# Interface swaps in a nanobody designed against a Nocardiopsis DUF6578 protein

The target is a DUF6578 domain-containing protein from Nocardiopsis, or possibly one domain of it. Its site combines helices, strands and loops, and the binder is a 118-residue nanobody.

Target sequence: MRTGTAKGTAVVWVESLRLQCCGDPFSVGAQVEWYLLPAEPGDRAWLGEILDRRTLAGITHRQEHHAGSQEPEAVAGTVRRIRVVRCRYAEVRGSAQRALRPVPESTELAEASHVHGWESSAEGAQVVGYLVDLETAD

Starting nanobody: EVQLVESGGGVVQPGGSLRLSCAASGFTLSKYEMAWYRQAAGIERELIASIEDSGSTRYVDSVKGRFTISRDNSENTMYLQMNSLRAEDTGLYYCARLDVGFPPVIYWGQGTLVTVSS

Computed backbone of the complex, before any changes:
């Protein structure tokens, strides 16, 4: 329970395909240990296409699932809020293959208490990712 | 050019079996996360099984123990073995390649129809 003397707040982007393939389910109130990277300008550029300005400004980190050679320290935290981010996917213009990407103007956010990466689509919108508010130690 | 072609759908009685195939071209199938989705009337399209590049597999609860995702790297083909089929398994089945990133990209074929009826 005790992980340190100071607390912080992180708003973490969790990519749905990573949670689906490689992550463990989690709930509001759960303790997690995640590898977090700062949200980089490139990440923010795309996220800004699908999220409004205030939501984007709040994002501090992205989750990394694979502990590679550049792995930051795992960060312990308590999940305080989960927002599921859904978009419609549409065919990439000019492609001969059926490649689909999220449509920016179709974004819907919904609160959730538990997620596992296998949430079904809603009204044609598929989960793209999750915004997770973490209360962190140190 | 990424192409995915599903086959093996058909009509089967409850309790029966079908094996779906997904022939991939334009990429090496084993280097990517691959998945099967299904879409039934009145139900949103759902992810039902995945196999990551490592070979690890995951399944939605409703198909665990009945469906098996696998691949044959020499044929560049992914499979879905479906056993103990139920009426609720009726739907269009799509294979997909899942590219994580910013933005994420999903490639899929046109689907193969599975009908489970007595």
């Amino acid at each position: 329970m005790r992980t340190g003397t100071a607390k912080g707040t992180a708003v973490v982007w969790v990519e749905s395909l990573r949670l689906q393939c490689c992550g463990d389910p989690f709930s509001v109130g759960a303790q997690v240990e995640w590898y977090l990277l700062p949200a980089e300008p490139g990440d923010r550029a795309w996220l800004g296409e699908i999220l409004d300005r205030r939501t984007l400004a709040g994002i501090t980190h992205r989750q990394e699932h694979h502990a590679g050679s550049q792995e930051p320290e795992a960060v312990a935290g308590t999940v305080r809020r989960i927002r599921v981010v859904r978009c419609r996917y549409a065919e990439v213009r000019g492609s001969a293959q059926r490649a689909l990407r999220p449509v920016p103007e179709s974004t819907e956010l919904a609160e959730a208490s538990h997620v596992h990466g296998w949430e079904s689509s809603a009204e044609g919108a598929q989960v793209v990712g999750y915004l997770v508010d973490l209360e962190t130690a140190d | 050019e990424v192409q995915l072609v599903e086959s093996g759908g058909g009509v089967v009685q409850p309790g029966g079996s079908l094996r779906l195939s997904c022939a991939a071209s334009g990429f090496t199938l084993s280097k990517y996360e691959m998945a099967w989705y299904r879409q039934a009337a009145g139900i949103e399209r759902e992810l039902i099984a995945s196999i990551e590049d490592s070979g690890s597999t995951r399944y939605v609860d409703s198909v665990k123990g009945r469906f098996t995702i696998s691949r044959d790297n020499s044929e560049n083909t992914m499979y879905l073995q479906m056993n103990s089929l139920r009426a609720e398994d009726t739907g269009l089945y799509y294979c997909a390649r899942l590219d994580v990133g910013f933005p994420p990209v999903i490639y899929w074929g046109q689907g193969t129809l599975v009908t489970v009826s007595s």

All structures and binding outcomes here are computed predictions, not measurements. Numbering is sequential along each chain, not an antibody scheme, and residues belong to the binder unless marked as the target's.

In the starting model, CDR3 lies against target L17, R18 and W46, then pairs backbone to backbone with target L100 through I106. Framework W108 extends this pairing to target R98. E33 in CDR1 and R58 in CDR2 meet the segment around target Q20 and C21. Each variant is built on, and compared with, the best design so far, called the working design.

(1) In the S56->I, V100->A, F102->K variant, the binder's predicted hold on the target is about unchanged. Position 56 has no steady contact either way, and the short A100 largely lets go of target L17 and R18. K102 trades packing against target W13 and L47 for salt bridges with target E40 and D43, but sits near the like charge of target R62. Gains and losses may cancel, and the starting design stays.

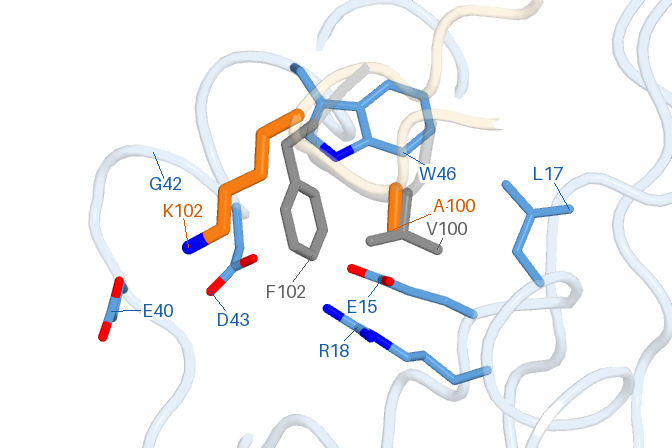
F102->K and V100->A, with old side chains gray, new ones orange, and target residues including L17, R18, E40 and D43 blue. The close-ups each come from a single predicted structure, whose polar contacts are dashed; the text follows the consensus of the predictions, so the two can differ.

(2) G101->L, F102->L and V105->Q together give what is predicted to be a worse binder. Beforehand, the G101 backbone hydrogen-bonds to target E15, F102 rests against target W13 and W46, and V105 meets target A99 and R101. The variant cannot be placed reliably, so its contacts cannot show which swap is responsible.

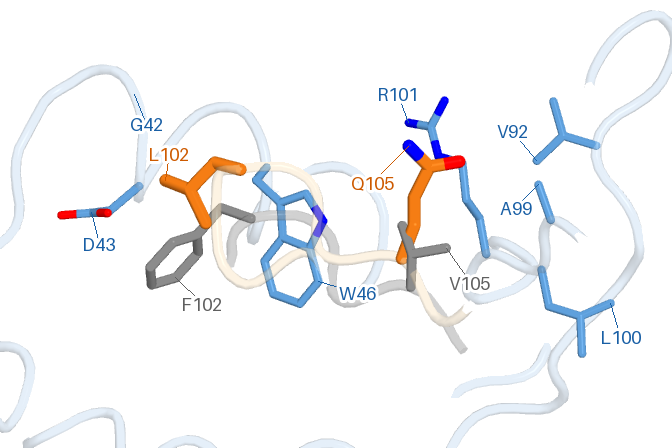
F102->L and V105->Q, with target D43, W46, A99 and R101.

(3) Prediction places L29->F, E33->Y and V105->E about level with the working design, which is retained. Position 29 stays off the interface. Y33 still touches target C21 but lacks the glutamate's hydrogen bond to target Q20, while E105 forms a salt bridge with target R101. Lost backbone bonds to target L19 and R98 may help offset that pairing.

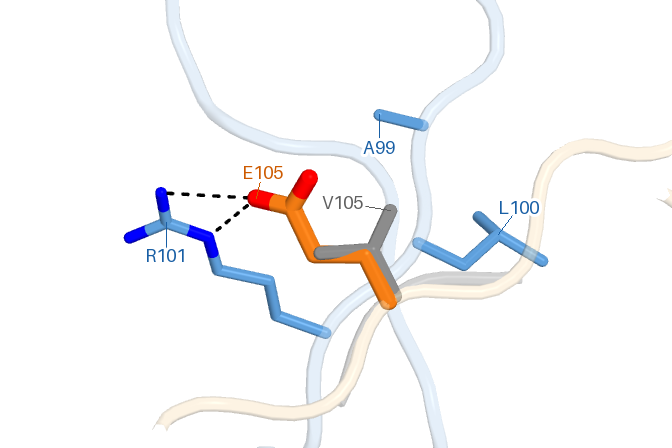
V105->E, with target A99, L100 and R101.

(4) Under P104->Y, V105->P and Y107->I, predicted affinity falls. The original residues cover target W46, P102, R101 and Q97, among others, and their replacements yield no dependable pose. All three lie close to I106, so moving a rigid proline along the loop may distort its backbone pairing with target L100.

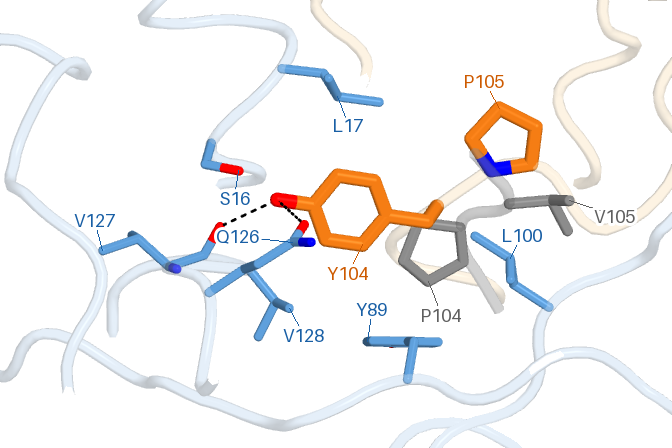
P104->Y and V105->P, with target L17, Y89, L100 and V128.

(5) With Y59->F and F102->Y, the modelled complex seems far more tightly bound. Position 59 only grazes target W118 with either ring. Y102 keeps the packing against target W13, D43, W46, L47 and R62 and adds a hydrogen bond to target E15, whose carboxylate suits a hydroxyl donor. W108 also gains a hydrogen bond to target E91. The contacts point toward position 102, but neither swap is tested alone. Both enter the working design.

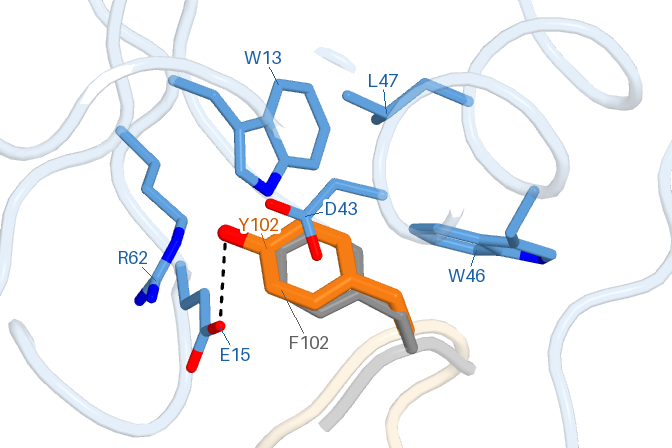
F102->Y, with target W13, E15, D43, W46, L47 and R62.

(6) The swap D99->Y brings a steep decline in predicted binding. D99 only brushes target L17, so direct contacts do not explain the result, and the variant has no reliable placement. The aspartate may support a CDR3 shape that a bulky ring disturbs.

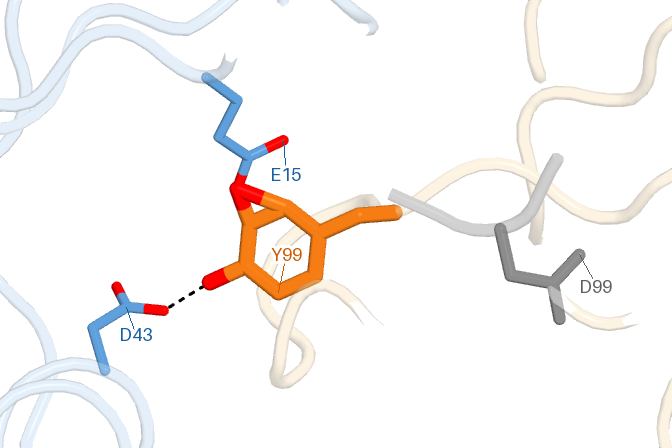
D99->Y, with target E15 and D43.

(7) In the F59->Y, Y102->L variant, the predicted hold is much weaker. Leucine offers neither the flat ring that lies against target W13 and W46 nor the hydroxyl that can bond to target E15, and no clear pose emerges. Since position 59 merely regains its starting residue, leucine is the likelier cause.

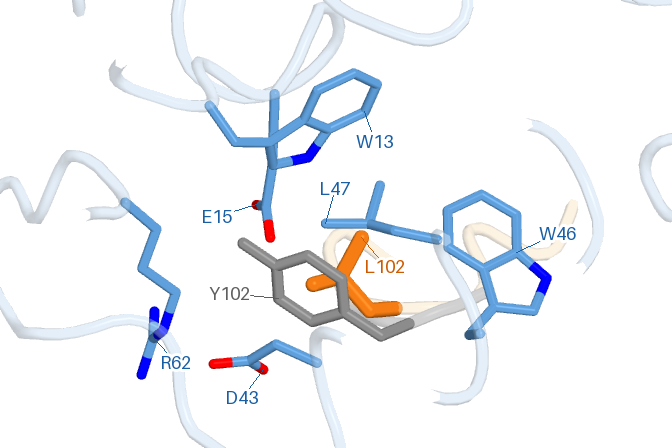
Y102->L, with target W13, E15 and W46.

(8) V100->I with G101->A is expected to make a far worse binder. V100 sits against target L17 and R18, and G101 skims target E15. Each swap adds just one carbon, yet the placement becomes uncertain. This turn may have little spare room, or may need the backbone freedom of glycine.

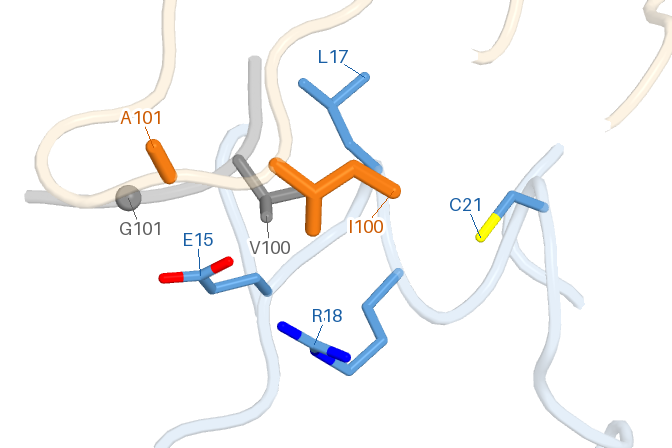
V100->I and G101->A, with target E15, L17 and R18.

(9) Computation ranks R58->E far below the working design. R58 hydrogen-bonds to the backbone of target L19, Q20, C21 and G23 and lies against target C21, C22 and W118. Arginine can donate to several backbone carbonyls at once, whereas glutamate cannot. Losing that network plausibly explains why the variant finds no settled pose.

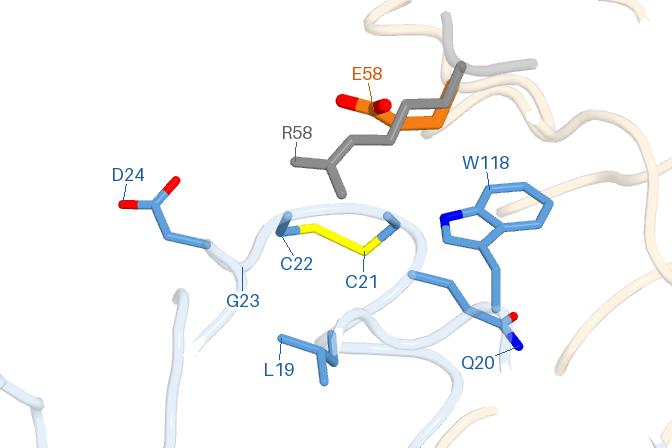
R58->E, with target L19 through D24 and W118.

(10) Under E33->W, computed affinity drops sharply. In the working design E33 touches target C21, and tryptophan extends this to target L17, R18 and C22. However, V100 loses target R18, I106 loses its packing against target L100, and W108 loses its bond to target E91. The large indole appears to gain its contacts by displacing CDR3.

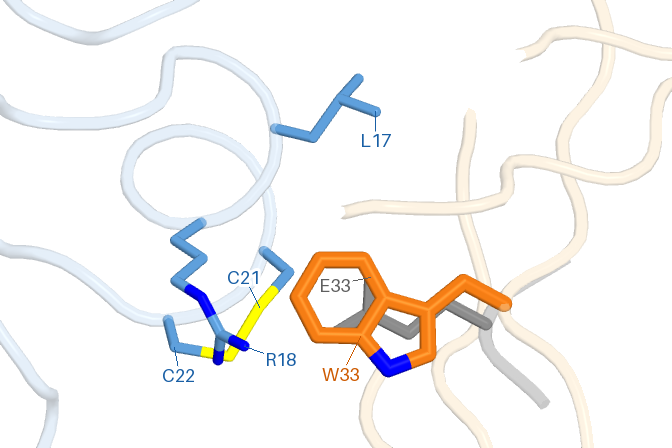
E33->W, with target L17, R18, C21 and C22.

(11) With Y102->K and P104->V, the predicted complex seems far more loosely bound. Both original residues lean on target W46, and the variant's contacts cannot be assigned with confidence. Lysine is tolerated in variant 1, where it replaces phenylalanine, so the cost here may lie in losing the tyrosine's hydrogen bond, the proline's rigidity, or both.

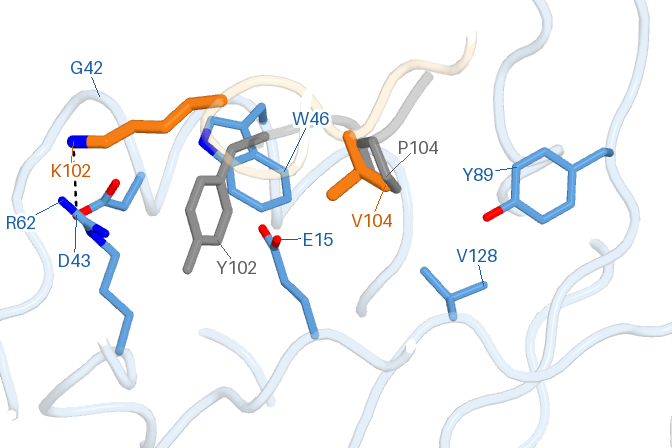
Y102->K and P104->V, with target E15, D43, W46 and V128.

(12) The binder receives L98->V and Y102->F, and the predicted outcome is a large decline. Valine shortens a side chain that reaches target L17, and phenylalanine removes the hydroxyl facing target E15. The pose is now uncertain. Because the starting design docks with F102, suspicion also falls on the shorter V98.

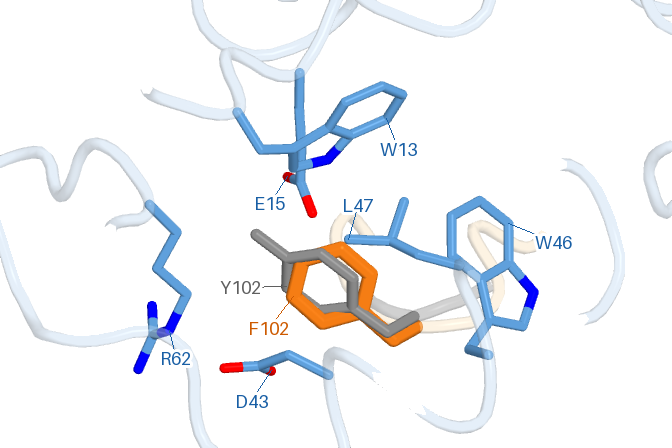
Y102->F, with target W13, E15, W46 and R62.

(13) In the E33->F, V105->D variant, the computed hold is far weaker. E33 and V105 contact target C21 and R101 respectively, and their replacements give no trustworthy pose. The similar tyrosine and glutamate pair is tolerated in variant 3, on the starting design. The missing hydroxyl, the shorter acid or the different background could each matter.

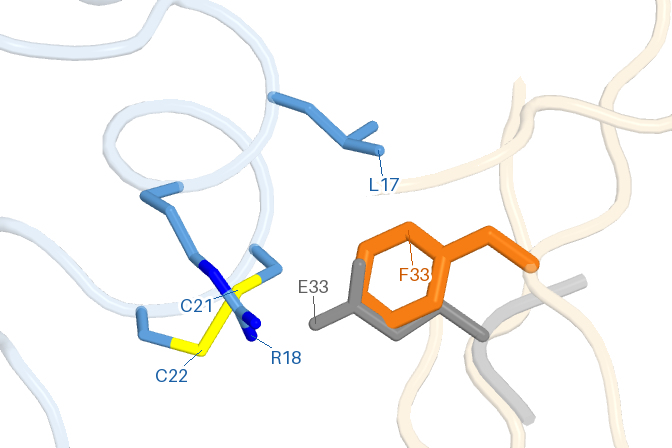
E33->F, with target L17, R18, C21 and C22.

(14) E52->D, R58->K and L98->V are predicted to give a much worse binder. Each swap keeps charge or hydrophobic character but shortens the reach, toward target C22, the backbone around target Q20, and target L17 respectively. Lysine also lacks arginine's broad array of hydrogen-bond donors. With no secure placement, the three effects cannot be separated.

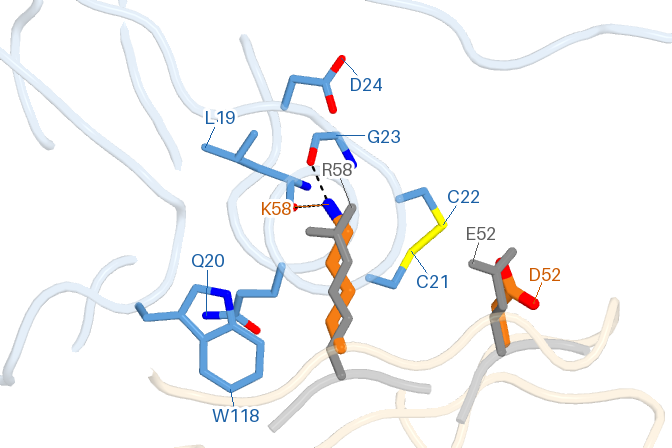
R58->K and E52->D, with target Q20, C21, C22 and W118.

(15) Prediction puts S50->I roughly level with the working design. Serine scarcely reaches target W118, whereas isoleucine packs against both it and target Q20. R58 meanwhile loses its own contact with target W118, so one contact seems to replace another. The swap is not carried forward.

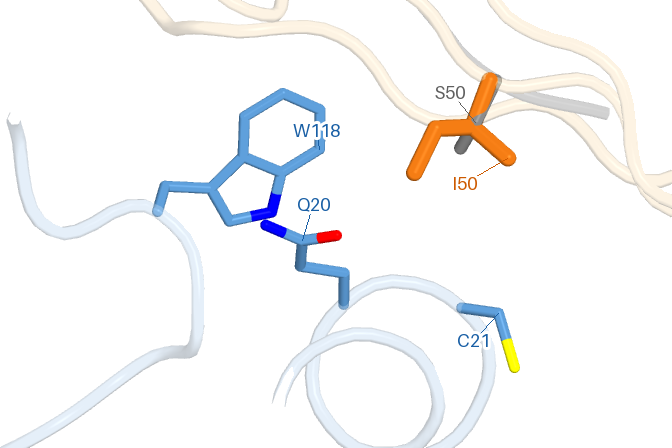
S50->I, with target Q20, C21 and W118.

(16) Under E52->S, F59->Y and Y102->P, predicted affinity rises. S52 nearly withdraws from target C22, and position 59 remains marginal. P102 keeps only target W46 from the tyrosine's many partners, while V100 gains packing against target E15 and framework E44 bonds to the backbone of target G124. These contacts do not readily explain the gain. Three consecutive prolines may hold CDR3 in a suitable shape, though no swap is isolated. All three enter the working design.

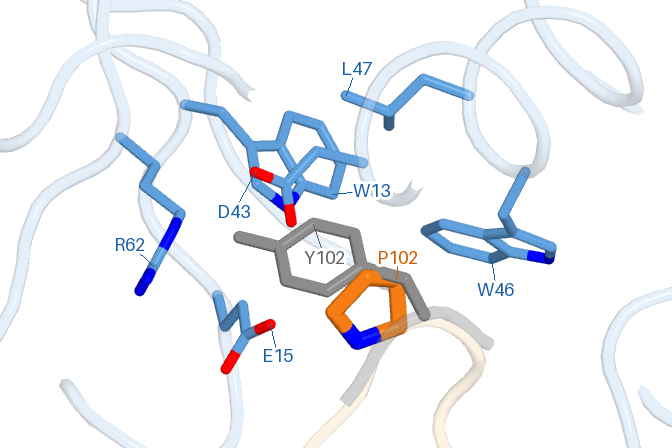
Y102->P, with target W13, E15, D43 and W46.

(17) With E33->Y, the modelled complex seems more tightly bound. In the current working design, E33 hydrogen-bonds to target Q20 and touches target C21. Tyrosine keeps both interactions and adds packing against target L17 and Q20. I106 and W108 lose the same contacts as in variant 10, but V100 stays on target R18, suggesting that this ring fits where tryptophan crowds. The swap is kept. Its neutral showing in variant 3 may reflect the accompanying swaps or the different background.

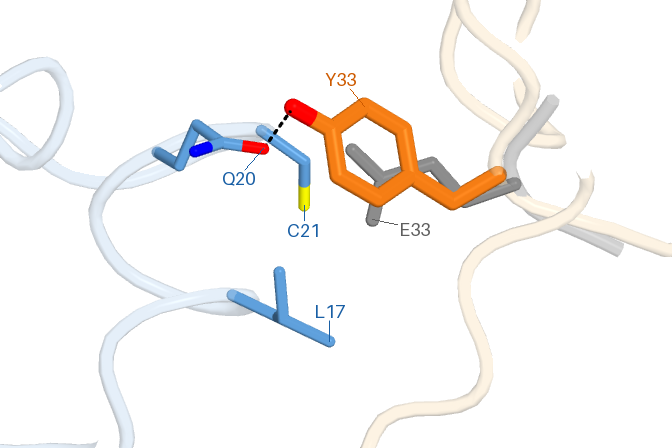
E33->Y, with target L17, Q20 and C21.

Variant 17 is the best design overall. It differs from the start by E33->Y, E52->S and F102->P, and is predicted to bind far better, with a confidently modelled interface.

Final nanobody: EVQLVESGGGVVQPGGSLRLSCAASGFTLSKYYMAWYRQAAGIERELIASISDSGSTRYVDSVKGRFTISRDNSENTMYLQMNSLRAEDTGLYYCARLDVGPPPVIYWGQGTLVTVSS

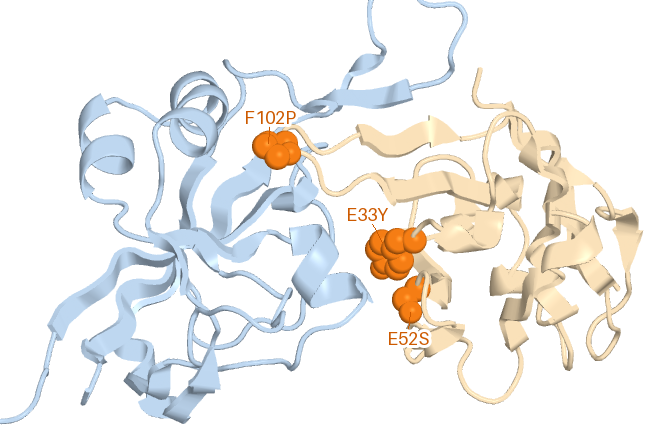
The final complex, with the target pale blue, the binder pale orange and side chains that differ from the start as orange spheres.

Against this target, the predictions favor arginine at 58, bonding to the backbone around target Q20, and tyrosine at 33, combining packing with a hydrogen bond. They favor aliphatic residues at 98 and 100 over target L17 and R18, and prolines at 102 to 104 against target W46, accompanied by serine at 52. Tyrosine at 102, reaching target E15, also does well alongside F59. I106 and W108 supply backbone pairing with target L100 and R98, while framework L47 and V60 cover target W118.

The predictions most clearly disfavor glutamate at 58, tryptophan at 33 and tyrosine at 99. Evidence from combined swaps also argues, less firmly, against leucine at 102, shortening L98, enlarging V100 and G101 together, or replacing P104.